# Substitutions in a nanobody designed against aldoketomutase

The target is a bacterial aldoketomutase.

Target sequence: MRIAHTMLRVKSMDESLDFYTNKLGLELRSHKELPGAEADLAFIRDPKSGHEIELTYNHDGRDYDLGDAFGHIAFYVESVDETFEEWRAKGVSFSLEPKTMKNGTRIAFAVDPTGYKIELIEAPEQA

Starting nanobody, numbered sequentially along the chain: QVQLQESGGGLVQPGGSLRLSCAASGSPVSDMVTGWYRQDPGKGRELVALILRKGVTAYAGSVKGRFTISRDNAKNTVYLEMSSLKPEDTAVYYCNARRRTSGGRYEEFWGQGTQVTVSS

Structure prediction before any mutation:
Amino acid sequence: MRIAHTMLRVKSMDESLDFYTNKLGLELRSHKELPGAEADLAFIRDPKSGHEIELTYNHDGRDYDLGDAFGHIAFYVESVDETFEEWRAKGVSFSLEPKTMKNGTRIAFAVDPTGYKIELIEAPEQA
Amino acid sequence: QVQLQESGGGLVQPGGSLRLSCAASGSPVSDMVTGWYRQDPGKGRELVALILRKGVTAYAGSVKGRFTISRDNAKNTVYLEMSSLKPEDTAVYYCNARRRTSGGRYEEFWGQGTQVTVSS
Repeated sequence: MRIAHTMLRVKSMDESLDFYTNKLGLELRSHKELPGAEADLAFIRDPKSGHEIELTYNHDGRDYDLGDAFGHIAFYVESVDETFEEWRAKGVSFSLEPKTMKNGTRIAFAVDPTGYKIELIEAPEQA
Repeated sequence: QVQLQESGGGLVQPGGSLRLSCAASGSPVSDMVTGWYRQDPGKGRELVALILRKGVTAYAGSVKGRFTISRDNAKNTVYLEMSSLKPEDTAVYYCNARRRTSGGRYEEFWGQGTQVTVSS
């Protein structure tokens, strides 16, 4: 068993594709229209892990309540501080600028165009 | 009725460059989601590059950094600039366009395809 994807409903396919592919550097694998044209889907792939995010844009103008139960999606990065500066320069919004937690972990939180939180975690030193 | 006509394919050596064109009629390209797909014999069509109505572009991992999708609204044409071509880029390349009708349905249109062959 392995995770196939995580699905996010998005307010704008244009803004979310720009965010995940052009700003974050993930890859577009596919873009599909559902039968009946009620939605379109984009599958965005992390080239390092192969995990996918499905972006779903519903065409009916509905609003989304993100609630308080969903947390975030997290990415390991080599340097949180360098990633923060790079993504800020590309226009990415942050709800938490780089901070070292009490356990020593360096983190930050970006916010995607729909309001989903994206955690950056400084990766443990790898071989 | 939307019609798409590809051109610019051909034979090219590895490391070479080509520019594909997709001339559209029947609808402005700025009103459609347009893109390029490619297909090897016996396989499904693979997304190569996408350009959304507002001009946002996105690329498959296999071509990112080497290919550029663009459009010229005045000429009603979508382009694929291909550089650093590899033998694995050999395929029939198809232009695709999708638009949403006033009735809330998507229409999808394909061109006839143009062959790109990367070989010594």

All structures and effects described here are computed predictions, and none rests on a binding measurement.

## The nonpolar face of CDR2

The first candidate carries L50->Y in the binder's CDR2, and it ranks far worse than the starting design. L50 lies against target L28 and H31, whereas the tyrosine variant cannot be placed reliably on the target. The space that holds a leucine is probably too tight for a rigid aromatic ring.

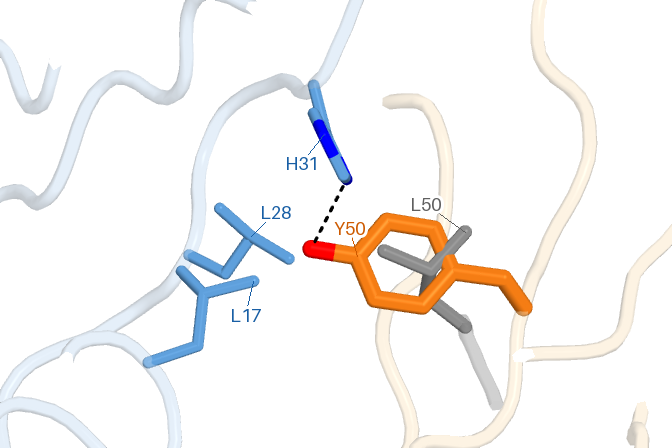
L50->Y beside target L17, L28 and H31, with the old side chain gray, the new one orange and the target's residues blue. Throughout, dashed lines are the polar contacts of just the one model drawn; the description keeps to bonds found in a majority of the models.

With L52->I/Y59->F/G104->M, predicted binding is much weaker. In the starting binder, L52 covers target M13, D14 and L17, Y59 forms a backbone-to-backbone hydrogen bond with target L28, and G104 in CDR3 grazes target G36 and A37. No dependable complex emerges for the variant, and the three substitutions cannot be separated.

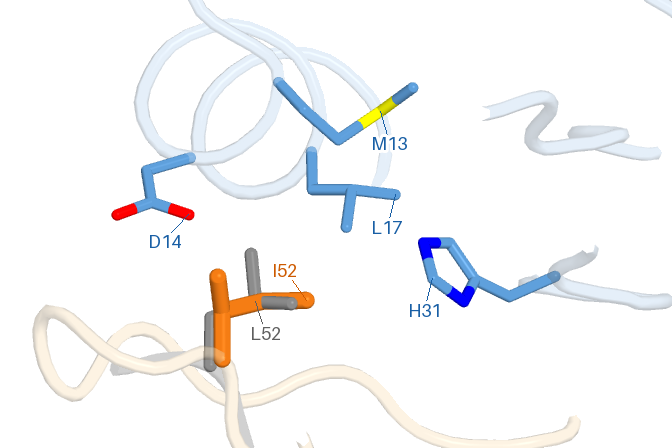
L52->I with target M13, D14, L17 and H31.

## CDR3 and its neighbours along the target strand

The CDR3 substitution R98->Q ranks better and becomes the running best. Arginine hydrogen-bonds to both the side chain and backbone of target H31. Glutamine keeps the side-chain bond, rests against target E33 and bonds to its backbone. Salt bridges also appear from binder R53 to target E33 and from binder E108 to target K32, suggesting that the shorter polar residue lets its neighbours settle onto this charged strand.

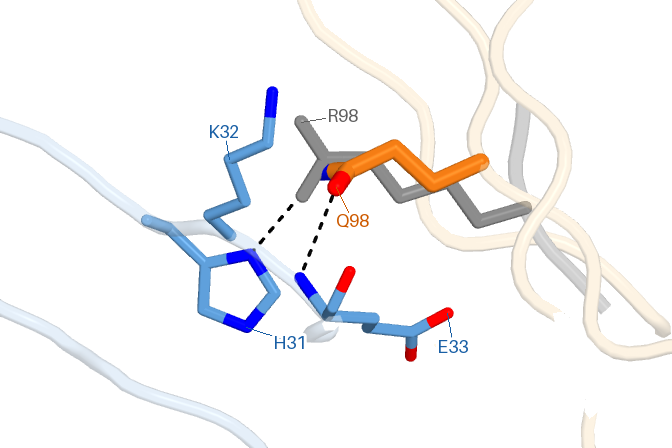
R98->Q with target H31, K32 and E33.

For E108->W, also in CDR3, predicted affinity falls sharply. Tryptophan cannot replace the glutamate's salt bridge with target K32, and the binder's placement becomes uncertain. Since the starting design docks without that bridge, the bulk of the ring may matter as well as the missing charge.

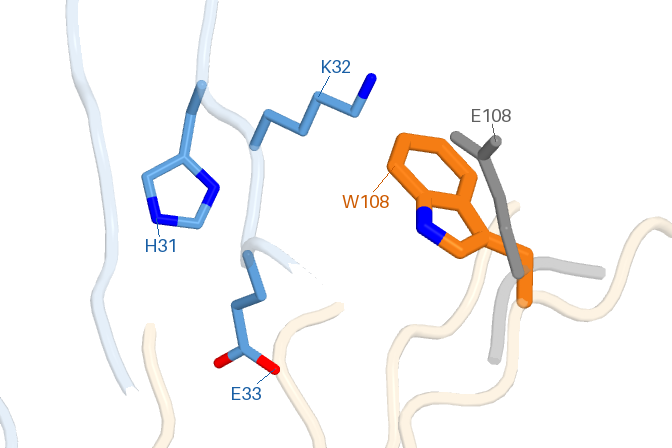
E108->W with target H31, K32 and E33.

Y59->F/E108->Y ranks far worse than the running best, again without a trustworthy complex. Phenylalanine could in principle keep the backbone bond to target L28, while tyrosine removes the charge facing target K32. The preceding candidate makes position 108 the likelier cause, although Y59->F is not tested alone.

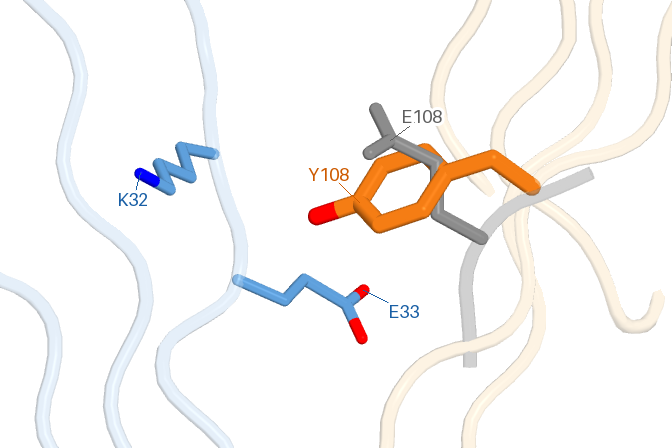
E108->Y with target K32 and E33.

Computed binding goes down with L52->M/Q98->L/R105->S. Methionine covers the same target residues as L52, and CDR3 position 105 has no lasting contact in either form. L98 still touches target E33 but cannot make glutamine's hydrogen bonds, and the salt bridges of binder R53 and E108 disappear. New CDR3 contacts with target H59 apparently do not compensate. Lost polarity at 98 is a plausible cause, though not an isolated one.

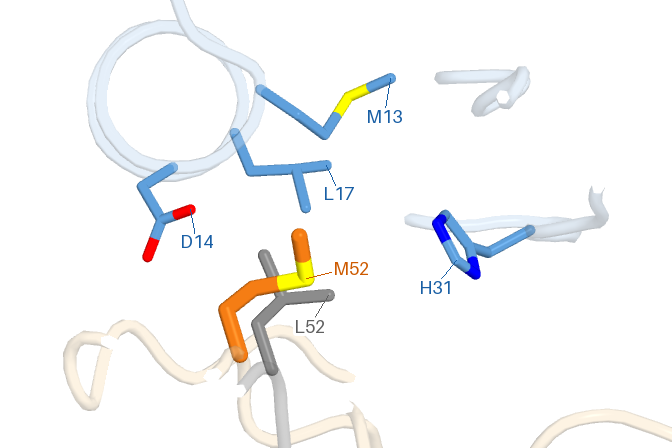
L52->M with target M13, D14, L17 and H31.

T34->V, in CDR1, has a positive predicted effect and joins Q98 in the running best. Neither residue makes a persistent contact with the target, so the interface does not explain the gain. Exchanging a hydroxyl for a methyl group may suit the nanobody's own packing.

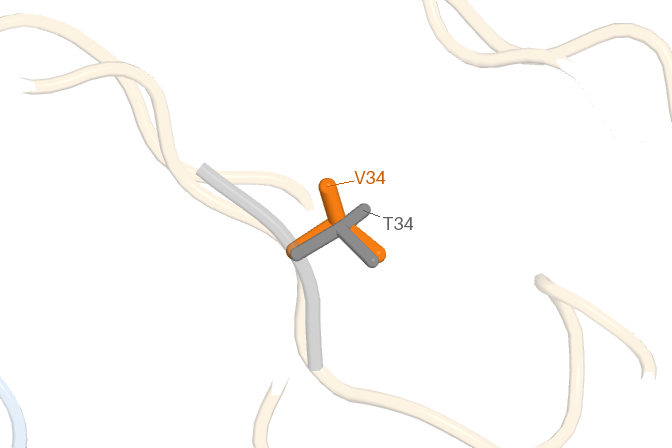
T34->V, with no target residue near enough to be drawn.

## Position 52, between the target's helix and strand

L52->Y ranks far worse. In the running best, this CDR2 leucine spans target M13, D14 and L17 on the helix and H31 on the strand. Tyrosine keeps those contacts and adds a hydrogen bond to H31, but binder Q98 loses its own bond to that histidine, and binder E108 loses its salt bridge. The larger ring seems to be accommodated at the expense of CDR3.

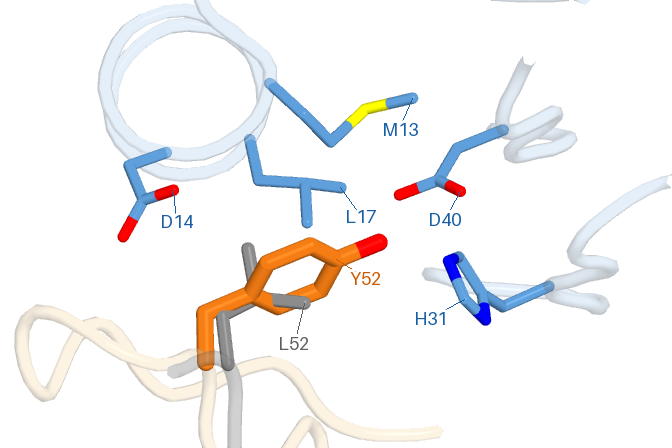
L52->Y with target M13, D14, L17, H31 and D40.

Predicted binding is also much weaker with L52->E. Glutamate hydrogen-bonds to target H31, but it gives up target M13 and brings a negative charge close to target D14. Binder Q98 meanwhile shifts from the side chain of H31 to its backbone. Charge repulsion and poorer nonpolar coverage probably both contribute.

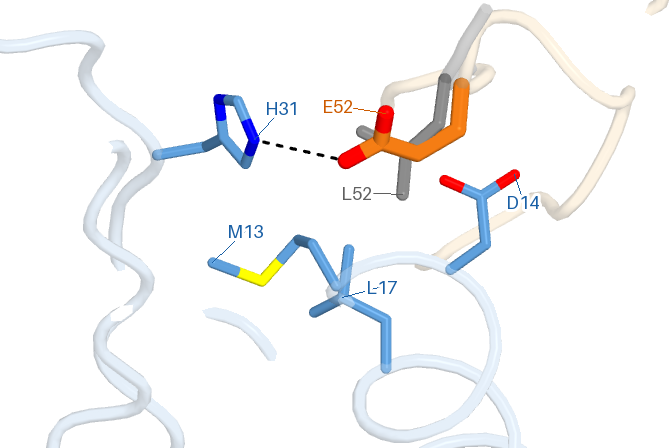
L52->E with target M13, D14, L17 and H31.

## CDR2 and CDR3 around target L28 to E33

Predicted affinity rises with the CDR3 pair Q98->E/R99->Y, which is carried forward. E98 preserves the hydrogen bonds to target H31 and the E33 backbone, and also lies against target K32, whose charge complements it. Position 99 only brushes target E33 as either arginine or tyrosine. This candidate alone cannot show which substitution is responsible.

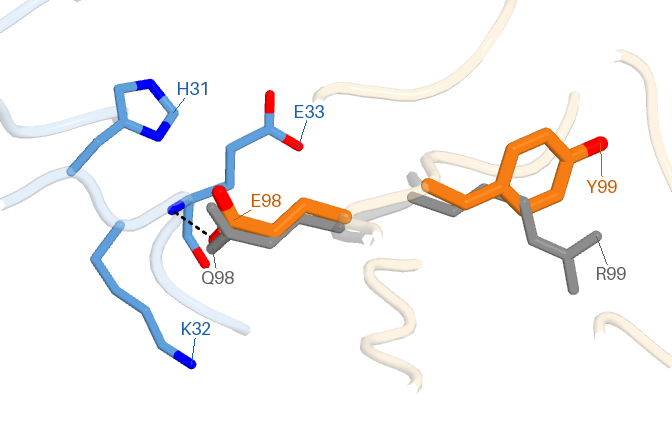
Q98->E/R99->Y with target H31, K32 and E33.

A58->H, in CDR2, has a strongly negative predicted effect. The alanine's methyl group nestles among target L17, T21 and L28, and with histidine the model finds no convincing arrangement. This largely nonpolar recess probably lacks room for an imidazole ring.

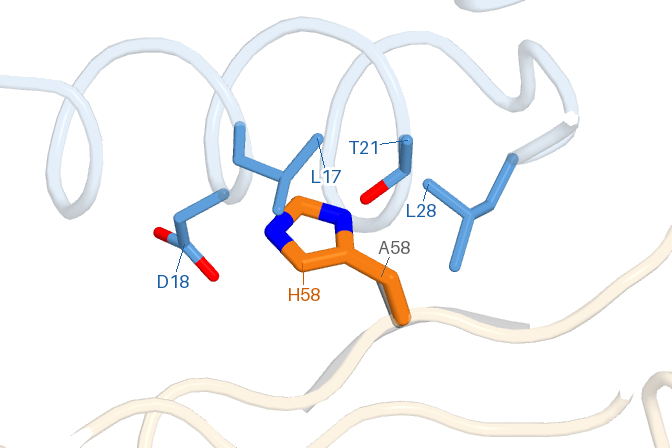
A58->H, laid onto the earlier design's pose, with target L17, D18, T21 and L28.

The candidate L52->Y/Y99->F/R100->S ranks far worse. Y52 now hydrogen-bonds to target D40, and F99 remains peripheral. In CDR3, serine trades R100's salt bridges with target E33 and D40 for a hydrogen bond to E33. Binder R53 picks up D40, but binder E108 loses target K32. Because L52->Y is already damaging alone, the result says little about the other two substitutions.

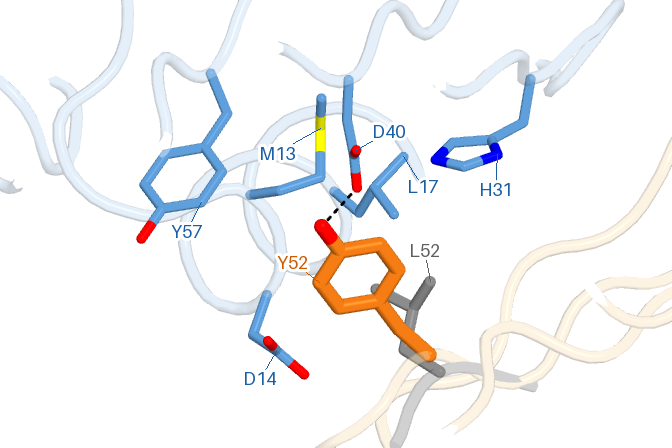
L52->Y with target M13, D14, L17, H31, D40 and Y57.

E98->Q leaves computed binding essentially unchanged, so the running best keeps E98. Glutamine makes the same hydrogen bonds to target H31 and the E33 backbone, suggesting that shape and polarity matter more here than negative charge. The earlier gain from Q98->E/R99->Y therefore probably comes from Y99, though its marginal contact does not reveal why.

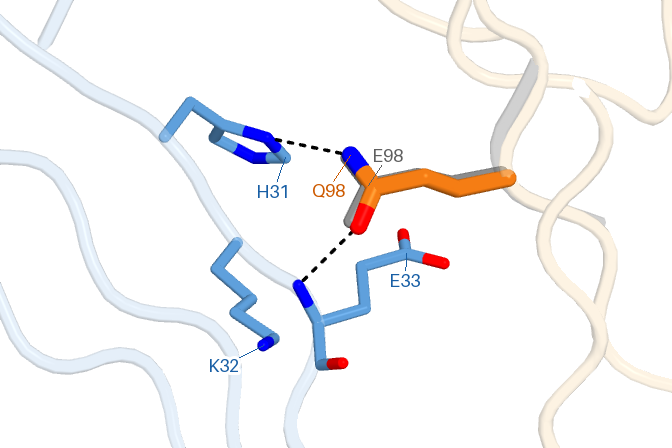
E98->Q with target H31, K32 and E33.

With L50->P/T57->S/E98->R, computed binding goes down steeply. In CDR2, proline keeps target L28 but loses H31, and may distort the binder's backbone, while serine preserves the backbone bond from position 57 to target N22. R98 engages target H31 without reaching E33, and binder E108 loses its salt bridge. This resembles the starting arrangement at 98, but the proline could account for much of the loss.

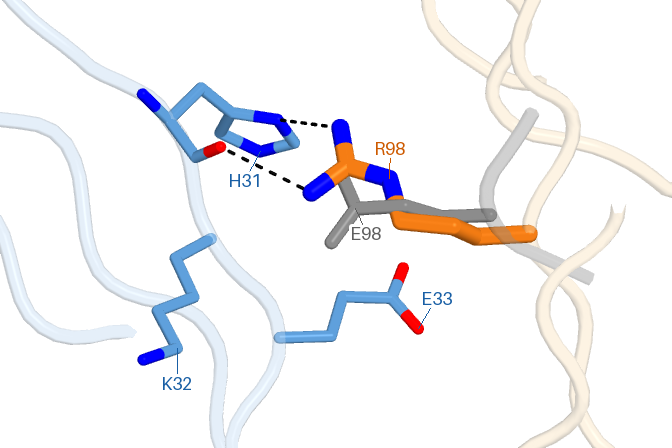
E98->R with target H31, K32 and E33.

L52->N ranks far worse than the running best. Asparagine hydrogen-bonds to target D14 but abandons the leucine's contacts with target M13, L17 and H31. As with tyrosine and glutamate, a new polar bond appears to be a poor exchange for a well-fitted aliphatic side chain.

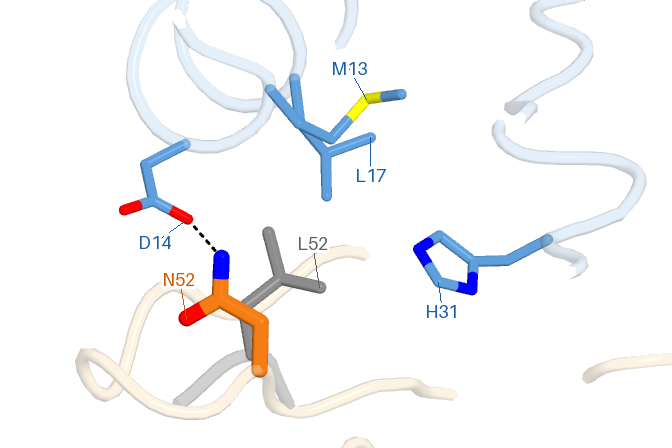
L52->N with target M13, D14, L17 and H31.

The predicted effect of V33->L/A58->I is strongly negative. V33 in CDR1 touches target H31, and A58 occupies the recess by target L17, T21 and L28. Enlarging both leaves the complex poorly defined. Either could be responsible, but together with A58->H the result suggests that position 58 is limited by size even when the replacement is nonpolar.

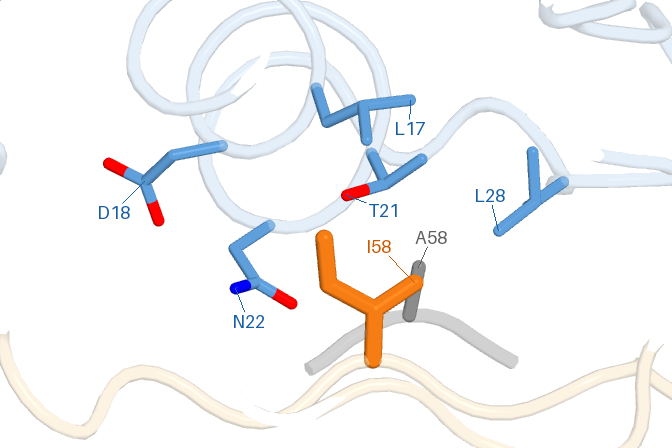
A58->I with target L17, D18, T21, N22 and L28.

## The CDR3 tip and the target loop

G103->S ranks about the same as the running best and is not retained. This CDR3 position has no sustained contact with the target as glycine or serine, so the added hydroxyl presumably has little to gain or disturb.

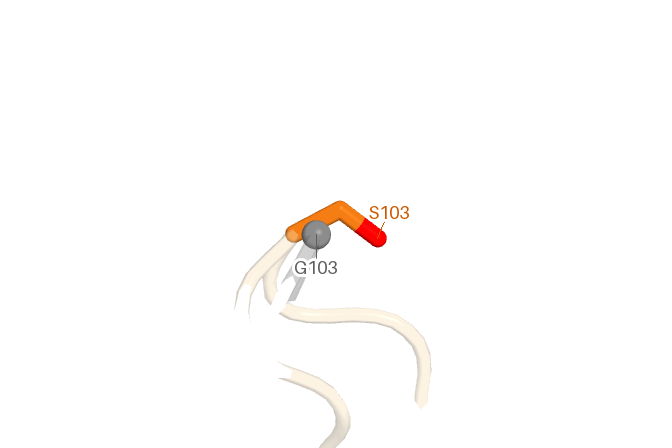
G103->S, with no target residue close enough to be shown.

Predicted binding is stronger with K54->G/E98->Q/Y106->N, which becomes the running best. In CDR3, Y106 hydrogen-bonds to target K32 and lies against E33 and P35. The smaller N106 instead bonds to the backbones of target L34 and P35 and touches E33 and A37, while binder R105 comes to rest on P35. In CDR2, G54 replaces the lysine's contact with target D14 by a backbone hydrogen bond, and Q98 keeps the contacts of E98. Since E98->Q is neutral alone, the gain probably arises at 54, 106 or both.

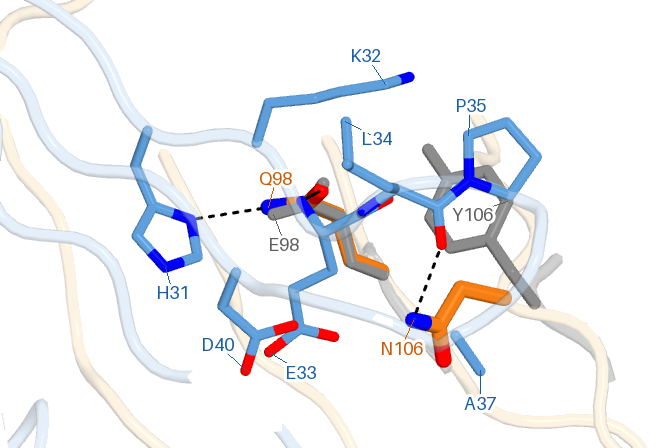
Y106->N and E98->Q with target H31, K32, E33, L34, P35, A37 and D40.

## The complete interface

The best design overall carries T34->V/K54->G/R98->Q/R99->Y/Y106->N. It ranks far better than the starting nanobody, and its interface is predicted with confidence.

Final sequence: QVQLQESGGGLVQPGGSLRLSCAASGSPVSDMVVGWYRQDPGKGRELVALILRGGVTAYAGSVKGRFTISRDNAKNTVYLEMSSLKPEDTAVYYCNAQYRTSGGRNEEFWGQGTQVTVSS

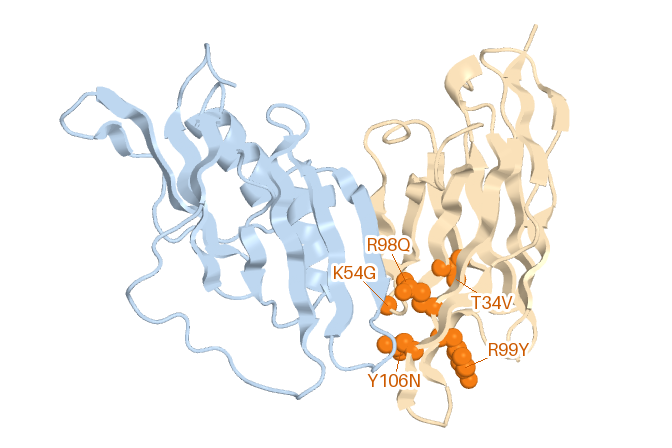
The whole final complex, with the target pale blue, the binder pale orange and the side chains that differ from the start as orange spheres.

Against target M13, L17, T21, L28 and H31, the predictions favor closely fitted aliphatic side chains: leucine at binder positions 50 and 52 and alanine at 58. Around them, the backbones of binder G54, T57 and Y59 bond to target D14, N22 and L28, respectively, while framework residues L47 and K64 extend the contact.

Along target H31 to E33, they favor a medium-length polar residue at binder position 98, either glutamine or glutamate, supported by salt bridges from binder R53 to E33 and from binder E108 to K32. Binder N106 follows the backbone of the adjoining target loop and, with G54, is favored as part of a combination. Binder V34 and probably Y99 help for reasons the contacts leave open.

The predictions argue against aromatic rings at binder positions 50, 52 and 108, added bulk at 58, polar or acidic residues at 52, and arginine or possibly leucine at 98. A new hydrogen bond is unlikely to help if it costs nonpolar coverage or pulls CDR3 away from its partners on the target strand.